Biochemist: This site on a bacterial 8-oxo-dGTP diphosphatase mixes tryptophans and other water-avoiding side chains with aspartates, glutamates and lysines. How does a nanobody cover the greasy parts without stranding those charges away from water?

The target sequence is: MKQIEVVAAIIRKDDKVFATQRGYGEWKDWWEFPGGKVEPGETPEAALKREIREELSTEISVDTFVCTVDYDYPKFHLTMHCYYCSLLDEALHLNEHEAARWLTLEQLDSVDWLPADLVVVEDIKKGE

The starting nanobody is: EVQLVESGGGLVQAGGSLRLSCVASGINSRLNLMAWYRQPPGNERDWVATIGRRNAAYADSVKGRFTVSRDNAKNTLYLQMNSLEPEDTATYYCWDVLNKIWGQGTLVTVSS

Structure prediction before any mutation:
């Protein structure tokens, strides 16, 4: 089984979290926290800041580790390290995703999350 | 405890159709993110489809032939299988993603 290590940013603002919608592939129209693969030699925090610059053209602070999710997708095993983040630059641009939303706790169930991200969403709900 | 029970399997001729059901019961039996898997004889379980509240995702091998749906009032997940081929012969299982619970399975046999 192919192994993939990724990081995900749970960007918080005004009691909301930032969610992005995939624009292509088997999971097009499903929702996730923004992030991506950890490169060789890269710390999870460095990877997260790099991915957010690439995907959203903004800067974040990486505030608090939330969880690590291990999930078997059909063709690979995913290990996803999730962090609470804050925007350092409030300007956001979607460079890859088809849509984005700021969601309150009650609104987390209003979108269809990818399987691994749903595990994170349920963890967030317990922590609140 | 959540329990999942599949039904609707059976013997069908190639080109035929079947509709499978998966009924969820027990404490916290609300449908959330649900999936169908299948296990061909002597093989590993293969992903078939996943359904959320609004969207569905399908394996390439079944896209256009199979449709997953749900009836929240009946706490039931469905798999409509059309244009069945012998290669679709398998035991079909439903899977609750969050609770990590498998159903007992229902056998589908497609004869040529």
């Amino acid at each position: 089984m192919k192994q993939i290590e990724v990081v995900a940013a749970i960007i918080r603002k005004d009691d909301k979290v930032f969610a992005t919608q995939r624009g292509y592939g088997e999971w097009k129209d499903w929702w996730e926290f923004p992030g991506g693969k950890v490169e060789p030699g890269e710390t999870p925090e460095a990877a997260l800041k790099r991915e957010i610059r690439e995907e959203l053209s903004t800067e974040i602070s990486v505030d608090t580790f939330v969880c690590t999710v291990d999930y078997d997708y059909p063709k690979f095993h995913l290990t996803m390290h999730c962090y609470y983040c804050s925007l350092l630059d409030e300007a956001l641009h979607l460079n890859e995703h088809e849509a984005a939303r700021w969601l309150t706790l009650e609104q987390l169930d209003s979108v269809d999350w990818l399987p691994a991200d749903l595990v994170v969403v349920e963890d967030i709900k317990k922590g609140e | 405890e959540v329990q999942l029970v599949e039904s609707g399997g059976g013997l069908v001729q190639a080109g035929g159709s079947l509709r499978l059901s998966c009924v969820a019961s027990g404490i916290n039996s609300r449908l959330n993110l649900m999936a169908w898997y299948r296990q061909p004889p002597g093989n590993e379980r293969d992903w078939v489809a996943t359904i959320g509240r609004r969207n569905a995702a399908y394996a390439d091998s079944v896209k256009g032939r199979f449709t997953v749906s749900r009836d929240n009032a009946k706490n039931t997940l469905y798999l409509q299988m059309n244009s069945l081929e012998p290669e679709d012969t398998a035991t079909y299982y439903c899977w609750d993603v969050l609770n990590k619970i498998w159903g007992q399975g229902t056998l589908v046999t497609v004869s040529s």

Structural biologist: The structures and outcomes we discuss are all predictions, with no experiment behind them. Numbering runs sequentially along each chain, without an antibody scheme. At the start, the binder's CDR2 loop lies against target W27 and W30 and hydrogen-bonds to target D112. Binder L33 in CDR1 touches target W30, P115 and L118, while V97 and L98 in CDR3 cover a patch that includes target Y71, P115 and L118.

Biochemist: True or false: N55→Y in the binder strengthens binding.

Structural biologist: False; predicted binding gets much weaker. In CDR2, N55 rests on target W30 and hydrogen-bonds to target D112 and the backbone of D29. The tyrosine mutant has no reliable pose. Its ring probably cannot fit where the small amide makes those bonds.

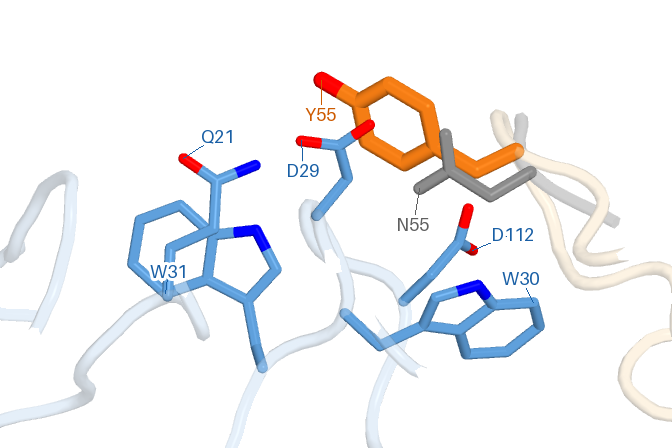
N55→Y near target D29, W30 and D112, with the old side chain gray, the new one orange and target residues blue. These views use one predicted model apiece and draw its polar contacts as dashes; only those that persist from model to model count as bonds in the text.

Biochemist: Does Y58→L leave binding intact?

Structural biologist: No, it impairs modelled binding. Y58 in CDR2 only grazes target E26, and leucine makes no lasting contact. So small a change in contacts does not explain the loss.

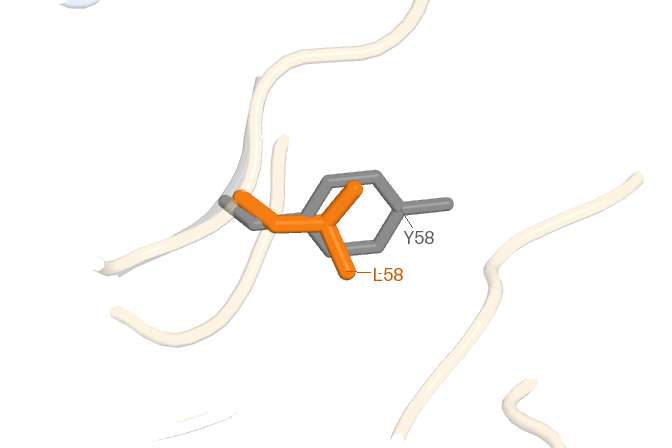
Y58→L, with no target residue close enough to be drawn.

Biochemist: How would you describe the impact of R53→V together with L98→I?

Structural biologist: Strongly negative, the predictions say. Binder R53 in CDR2 leans on target D109 and makes a backbone hydrogen bond to D112, while binder L98 covers target L118, V119 and E122. The mutant cannot be placed with confidence. Both new side chains branch close to the backbone, which may spoil the fit, but neither can be blamed alone.

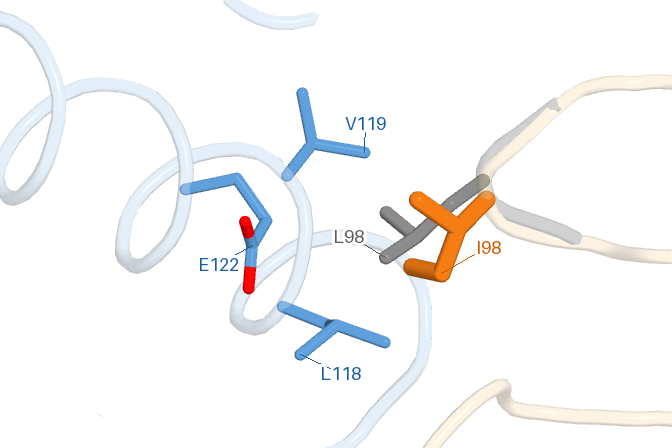
L98→I, laid onto the earlier design's pose, beside target L118, V119 and E122.

Biochemist: True or false: G52→R strengthens binding.

Structural biologist: False; computed binding falls sharply. G52 in CDR2 just brushes target W30 and D112, and with arginine no convincing complex emerges. Glycine has no side chain, so its light contact may conceal a very tight space.

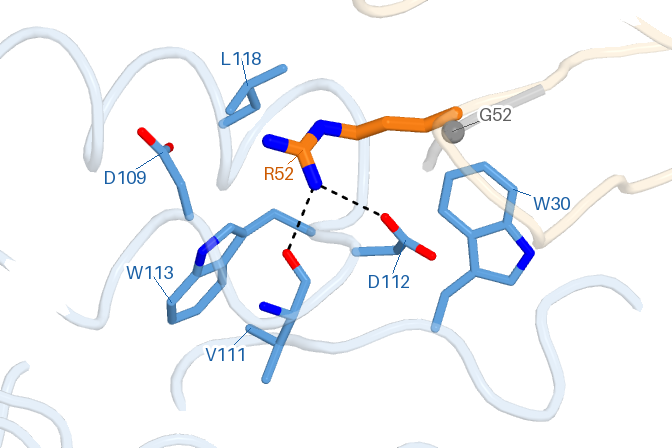
G52→R among target W30, D109, D112 and W113.

Biochemist: Does A56→T leave binding intact?

Structural biologist: No, it is predicted to impair it. A56 in CDR2 has only glancing contact with target W30, and threonine leaves the pose uncertain. Its branched side chain might disturb the loop beside binder N55.

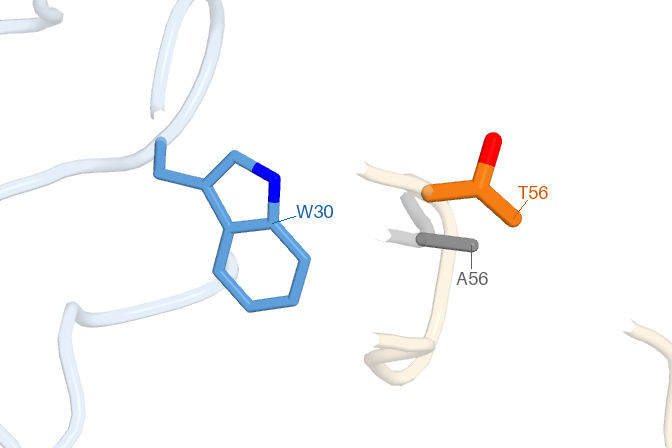
A56→T beside target W30.

Biochemist: How would you describe the impact of I51→L?

Structural biologist: Negative, going by the prediction. I51 in CDR2 hardly meets target W30, yet its isomer gives no dependable pose. The contacts offer little explanation, though isoleucine may help support the loop.

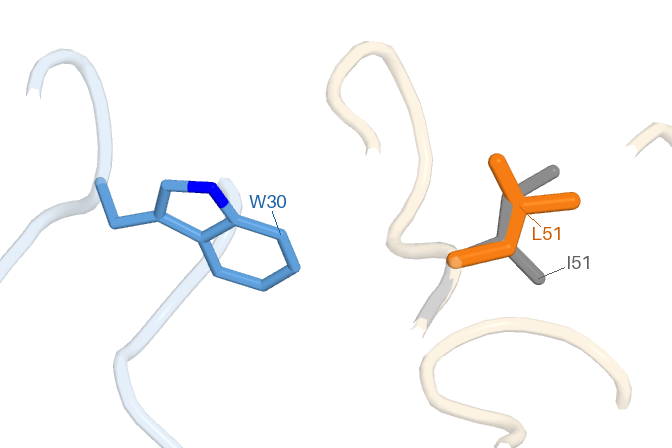
I51→L near target W30.

Biochemist: True or false: G52→P strengthens binding.

Structural biologist: False; binding is expected to be far weaker. Glycine's light touch on target W30 and D112 gives way to an unresolved pose. Proline adds bulk and restricts the backbone, and either could distort CDR2.

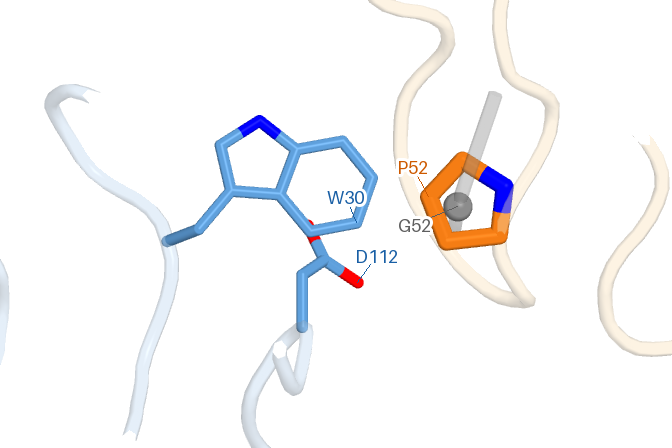
G52→P next to target W30 and D112.

Biochemist: Does R53→N leave binding intact?

Structural biologist: Yes, and it improves predicted binding. Asparagine gives up arginine's contact with target D109 but keeps the backbone hydrogen bond to D112, and binder R54 now settles against target S110. The long side chain seems dispensable for that bond. This mutant replaces the starting sequence as the working design.

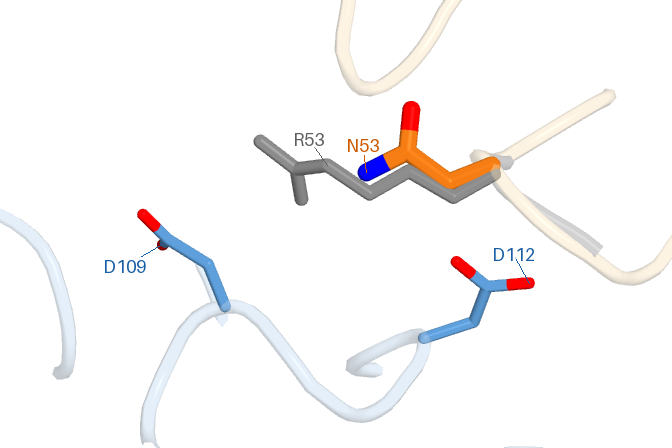
R53→N with target D109 and D112.

Biochemist: How would you describe the impact of L98→R on that working design?

Structural biologist: Negative, as modelled. Like leucine, arginine lies against target L118 and E122, and it adds a salt bridge to E122. Meanwhile binder R54 loses its contact with target S110. The new charge pair may not repay the cost of drawing arginine out of water beside a greasy patch. Leucine stays.

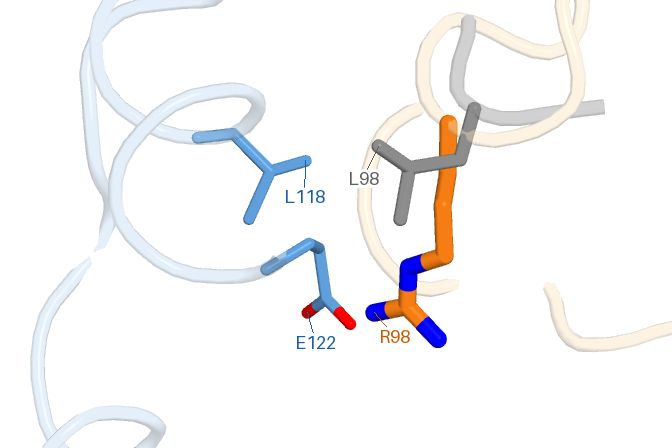
L98→R beside target L118 and E122.

Biochemist: True or false: G52→R strengthens binding with binder N53 in place.

Structural biologist: False; predicted binding is much weaker. Glycine skims target W30 and D112, whereas arginine yields no trustworthy pose. Shortening the neighboring side chain apparently makes no room for it.

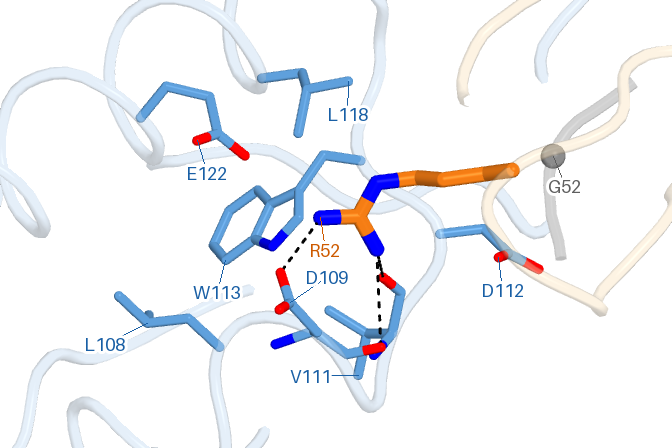
G52→R amid target D109, D112, W113, L118 and E122.

Biochemist: Does A57→E leave binding intact?

Structural biologist: Yes, and computed binding improves. Glutamate keeps this CDR2 position's contacts with target W27 and W30 and adds a hydrogen bond to the W27 backbone. Plausibly its carbon stem suits the rings while its tip accepts the bond. Elsewhere, binder D60 is no longer near the like charge of target E26, which may help, although binder W47 and R54 lose contact with target E26 and S110, respectively. E57 joins the working design.

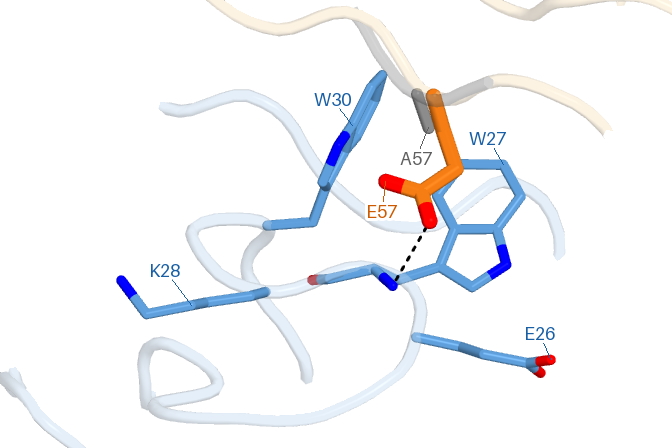
A57→E with target E26, W27, K28 and W30.

Biochemist: How would you describe the impact of the reversal N53→R?

Structural biologist: Negligible, most likely, according to the prediction. Both residues make the backbone hydrogen bond to target D112, and arginine adds a bond to the backbone of target D109 without evident gain. Asparagine's earlier advantage therefore seems to depend on the surrounding sequence. The working design keeps N53.

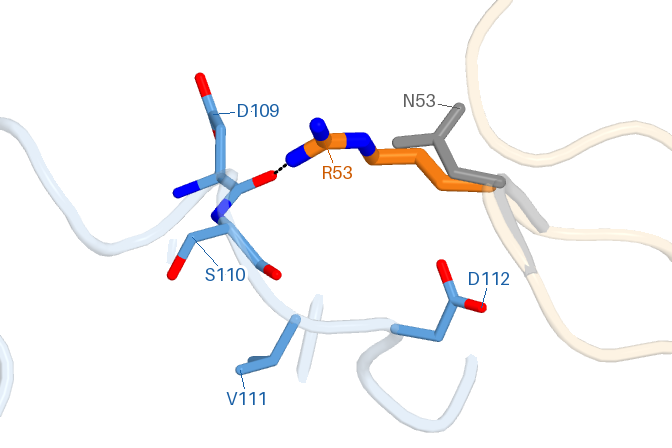
N53→R near target D109, S110, V111 and D112.

Biochemist: True or false: N32→K together with N99→R strengthens binding.

Structural biologist: True, predicted binding improves. Neither asparagine has a steady partner on the target. K32 in CDR1 now forms salt bridges with target D109 and E122, despite the like charge of target K125 nearby, while R99 in CDR3 makes no lasting contact. That points toward lysine, but the paired change cannot separate their effects. Both mutations are carried forward.

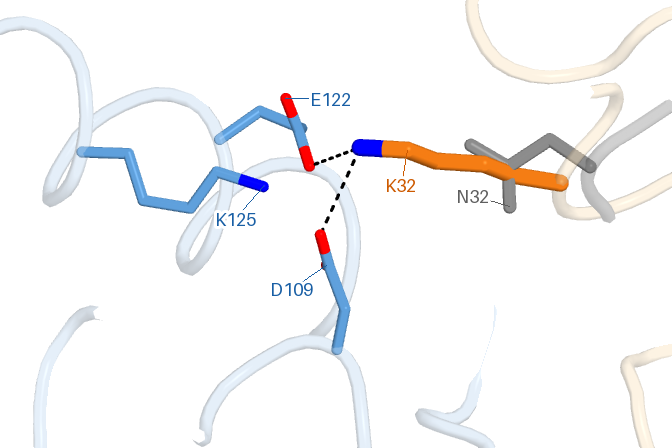
N32→K with target D109, E122 and K125.

Biochemist: Does the reversal E57→A leave binding intact?

Structural biologist: No, it impairs computed binding. Alanine still touches target W27 and W30, but the hydrogen bond to the W27 backbone disappears. With the comparison agreeing in both directions, that bond is a likely source of glutamate's advantage.

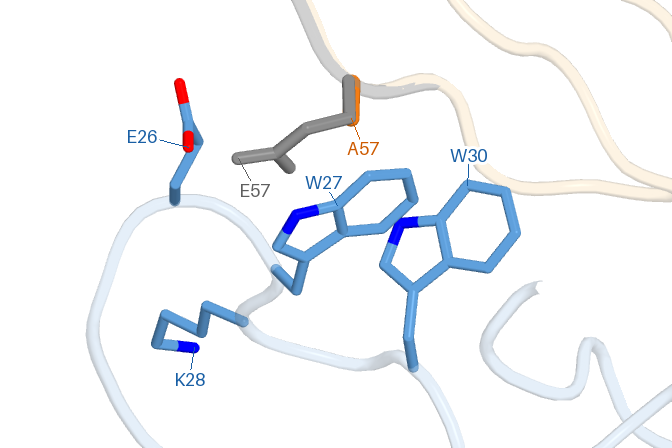
E57→A beside target E26, W27, K28 and W30.

Biochemist: How would you describe the impact of G52→E?

Structural biologist: Strongly negative in the prediction. Glycine sits lightly against target W30 and D112, and glutamate leaves no credible arrangement. Repulsion from D112 could contribute, but positive arginine also fails here, so lack of room is the simpler inference.

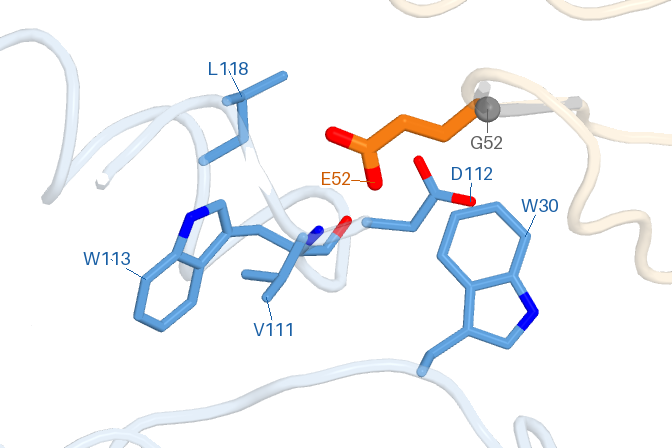
G52→E, laid onto the earlier design's pose, among target W30, D112, W113 and L118.

Biochemist: True or false: L33→F together with N55→D strengthens binding.

Structural biologist: False; modelled binding drops steeply. Binder L33 nestles against target W30, P115 and L118, and binder N55 contacts target D29, W30 and D112, hydrogen-bonding to the last. The mutant has no reliable placement. Phenylalanine may be too bulky, and aspartate replaces a hydrogen-bond donor with a negative charge near two acids. Either or both could be responsible.

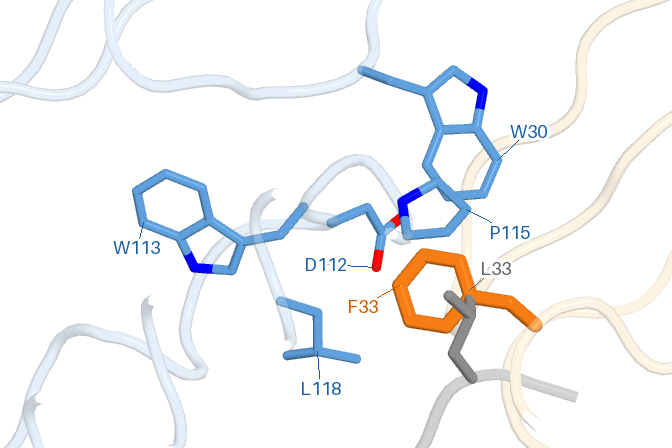
L33→F near target W30, P115 and L118.

Biochemist: Does G52→R leave binding intact now that the binder carries K32, E57 and R99?

Structural biologist: No, it severely impairs predicted binding. Replacing the glycine beside target W30 and D112 again leaves the pose undetermined. The added polar contacts elsewhere do not seem to compensate.

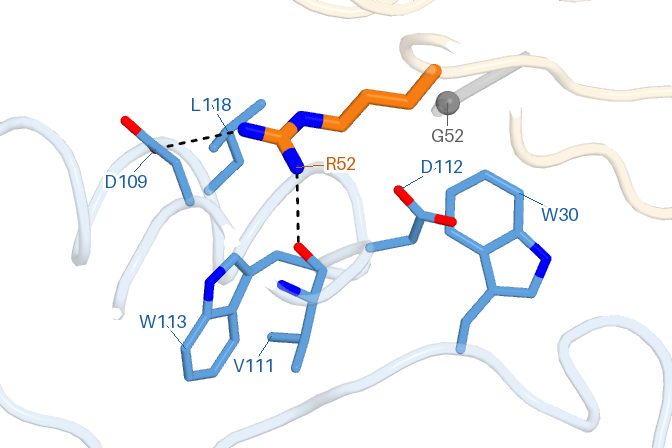
G52→R with target W30, D109, D112 and W113.

Biochemist: How would you describe the impact of K32→Y?

Structural biologist: Negative, as computed. The salt bridges to target D109 and E122 vanish, and tyrosine finds no steady partner. Since binder R99 is unchanged, this supports a contribution from lysine itself, though it does not tell us whether R99 helps.

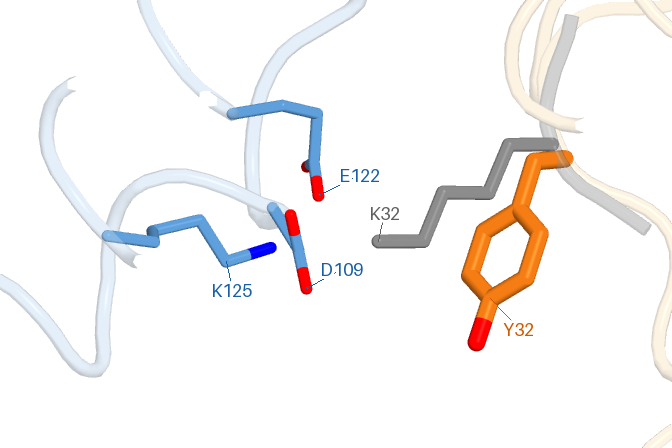
K32→Y near target D109, E122 and K125.

Biochemist: True or false: G52→P strengthens binding in the current working design.

Structural biologist: False; expected binding is far weaker. Where glycine fits alongside target W30 and D112, proline again gives no settled complex, consistent with a loop that needs a tiny, flexible residue here.

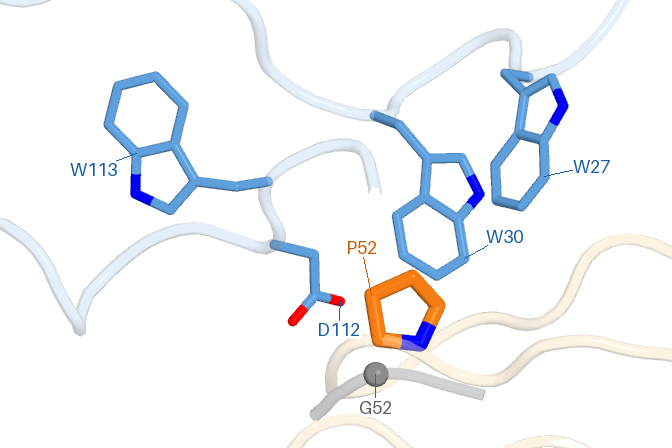
G52→P, laid onto the earlier design's pose, beside target W27, W30, D112 and W113.

Biochemist: Which design comes out best overall?

Structural biologist: The one carrying N32→K, R53→N, A57→E and N99→R. Its predicted binding is far better than the starting nanobody's, and its interface is modelled with confidence.

Its sequence is: EVQLVESGGGLVQAGGSLRLSCVASGINSRLKLMAWYRQPPGNERDWVATIGNRNAEYADSVKGRFTVSRDNAKNTLYLQMNSLEPEDTATYYCWDVLRKIWGQGTLVTVSS

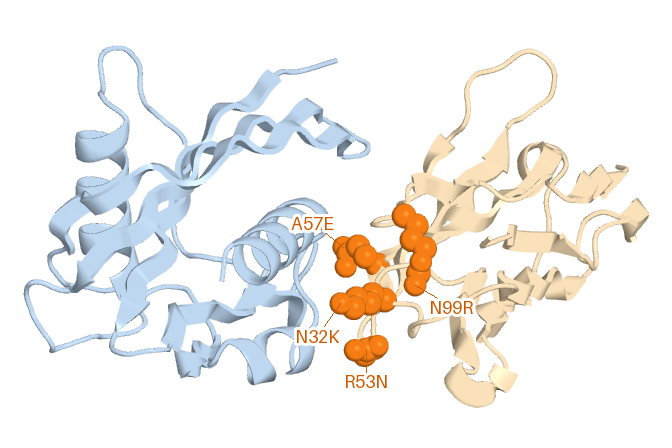
The whole final complex, with the target pale blue, the binder pale orange and side chains that differ from the start as orange spheres.

Biochemist: So what does this target want from a binder?

Structural biologist: The predictions favor a closely fitted CDR2 over target W27, W30 and D112. On the binder, that means glycine at 52, a small neutral amide at 55, and backbone hydrogen bonds from 53 through 55 to target D112. Position 53 can take asparagine or arginine, while glutamate at 57 both touches the tryptophans and reaches the target backbone.

Around that loop, they favor binder leucines at 33 and 98 against the patch containing target L118, and lysine at 32 to pair with target D109 and E122. Binder W47, T50 and V97 add packing, though no mutant probes them.

They disfavor bulk or rigidity at binder position 52, tyrosine at 55 or 32, and arginine at 98, even with its salt bridge. They also favor keeping binder I51, A56 and Y58, because a residue that scarcely touches the target is not necessarily free to change.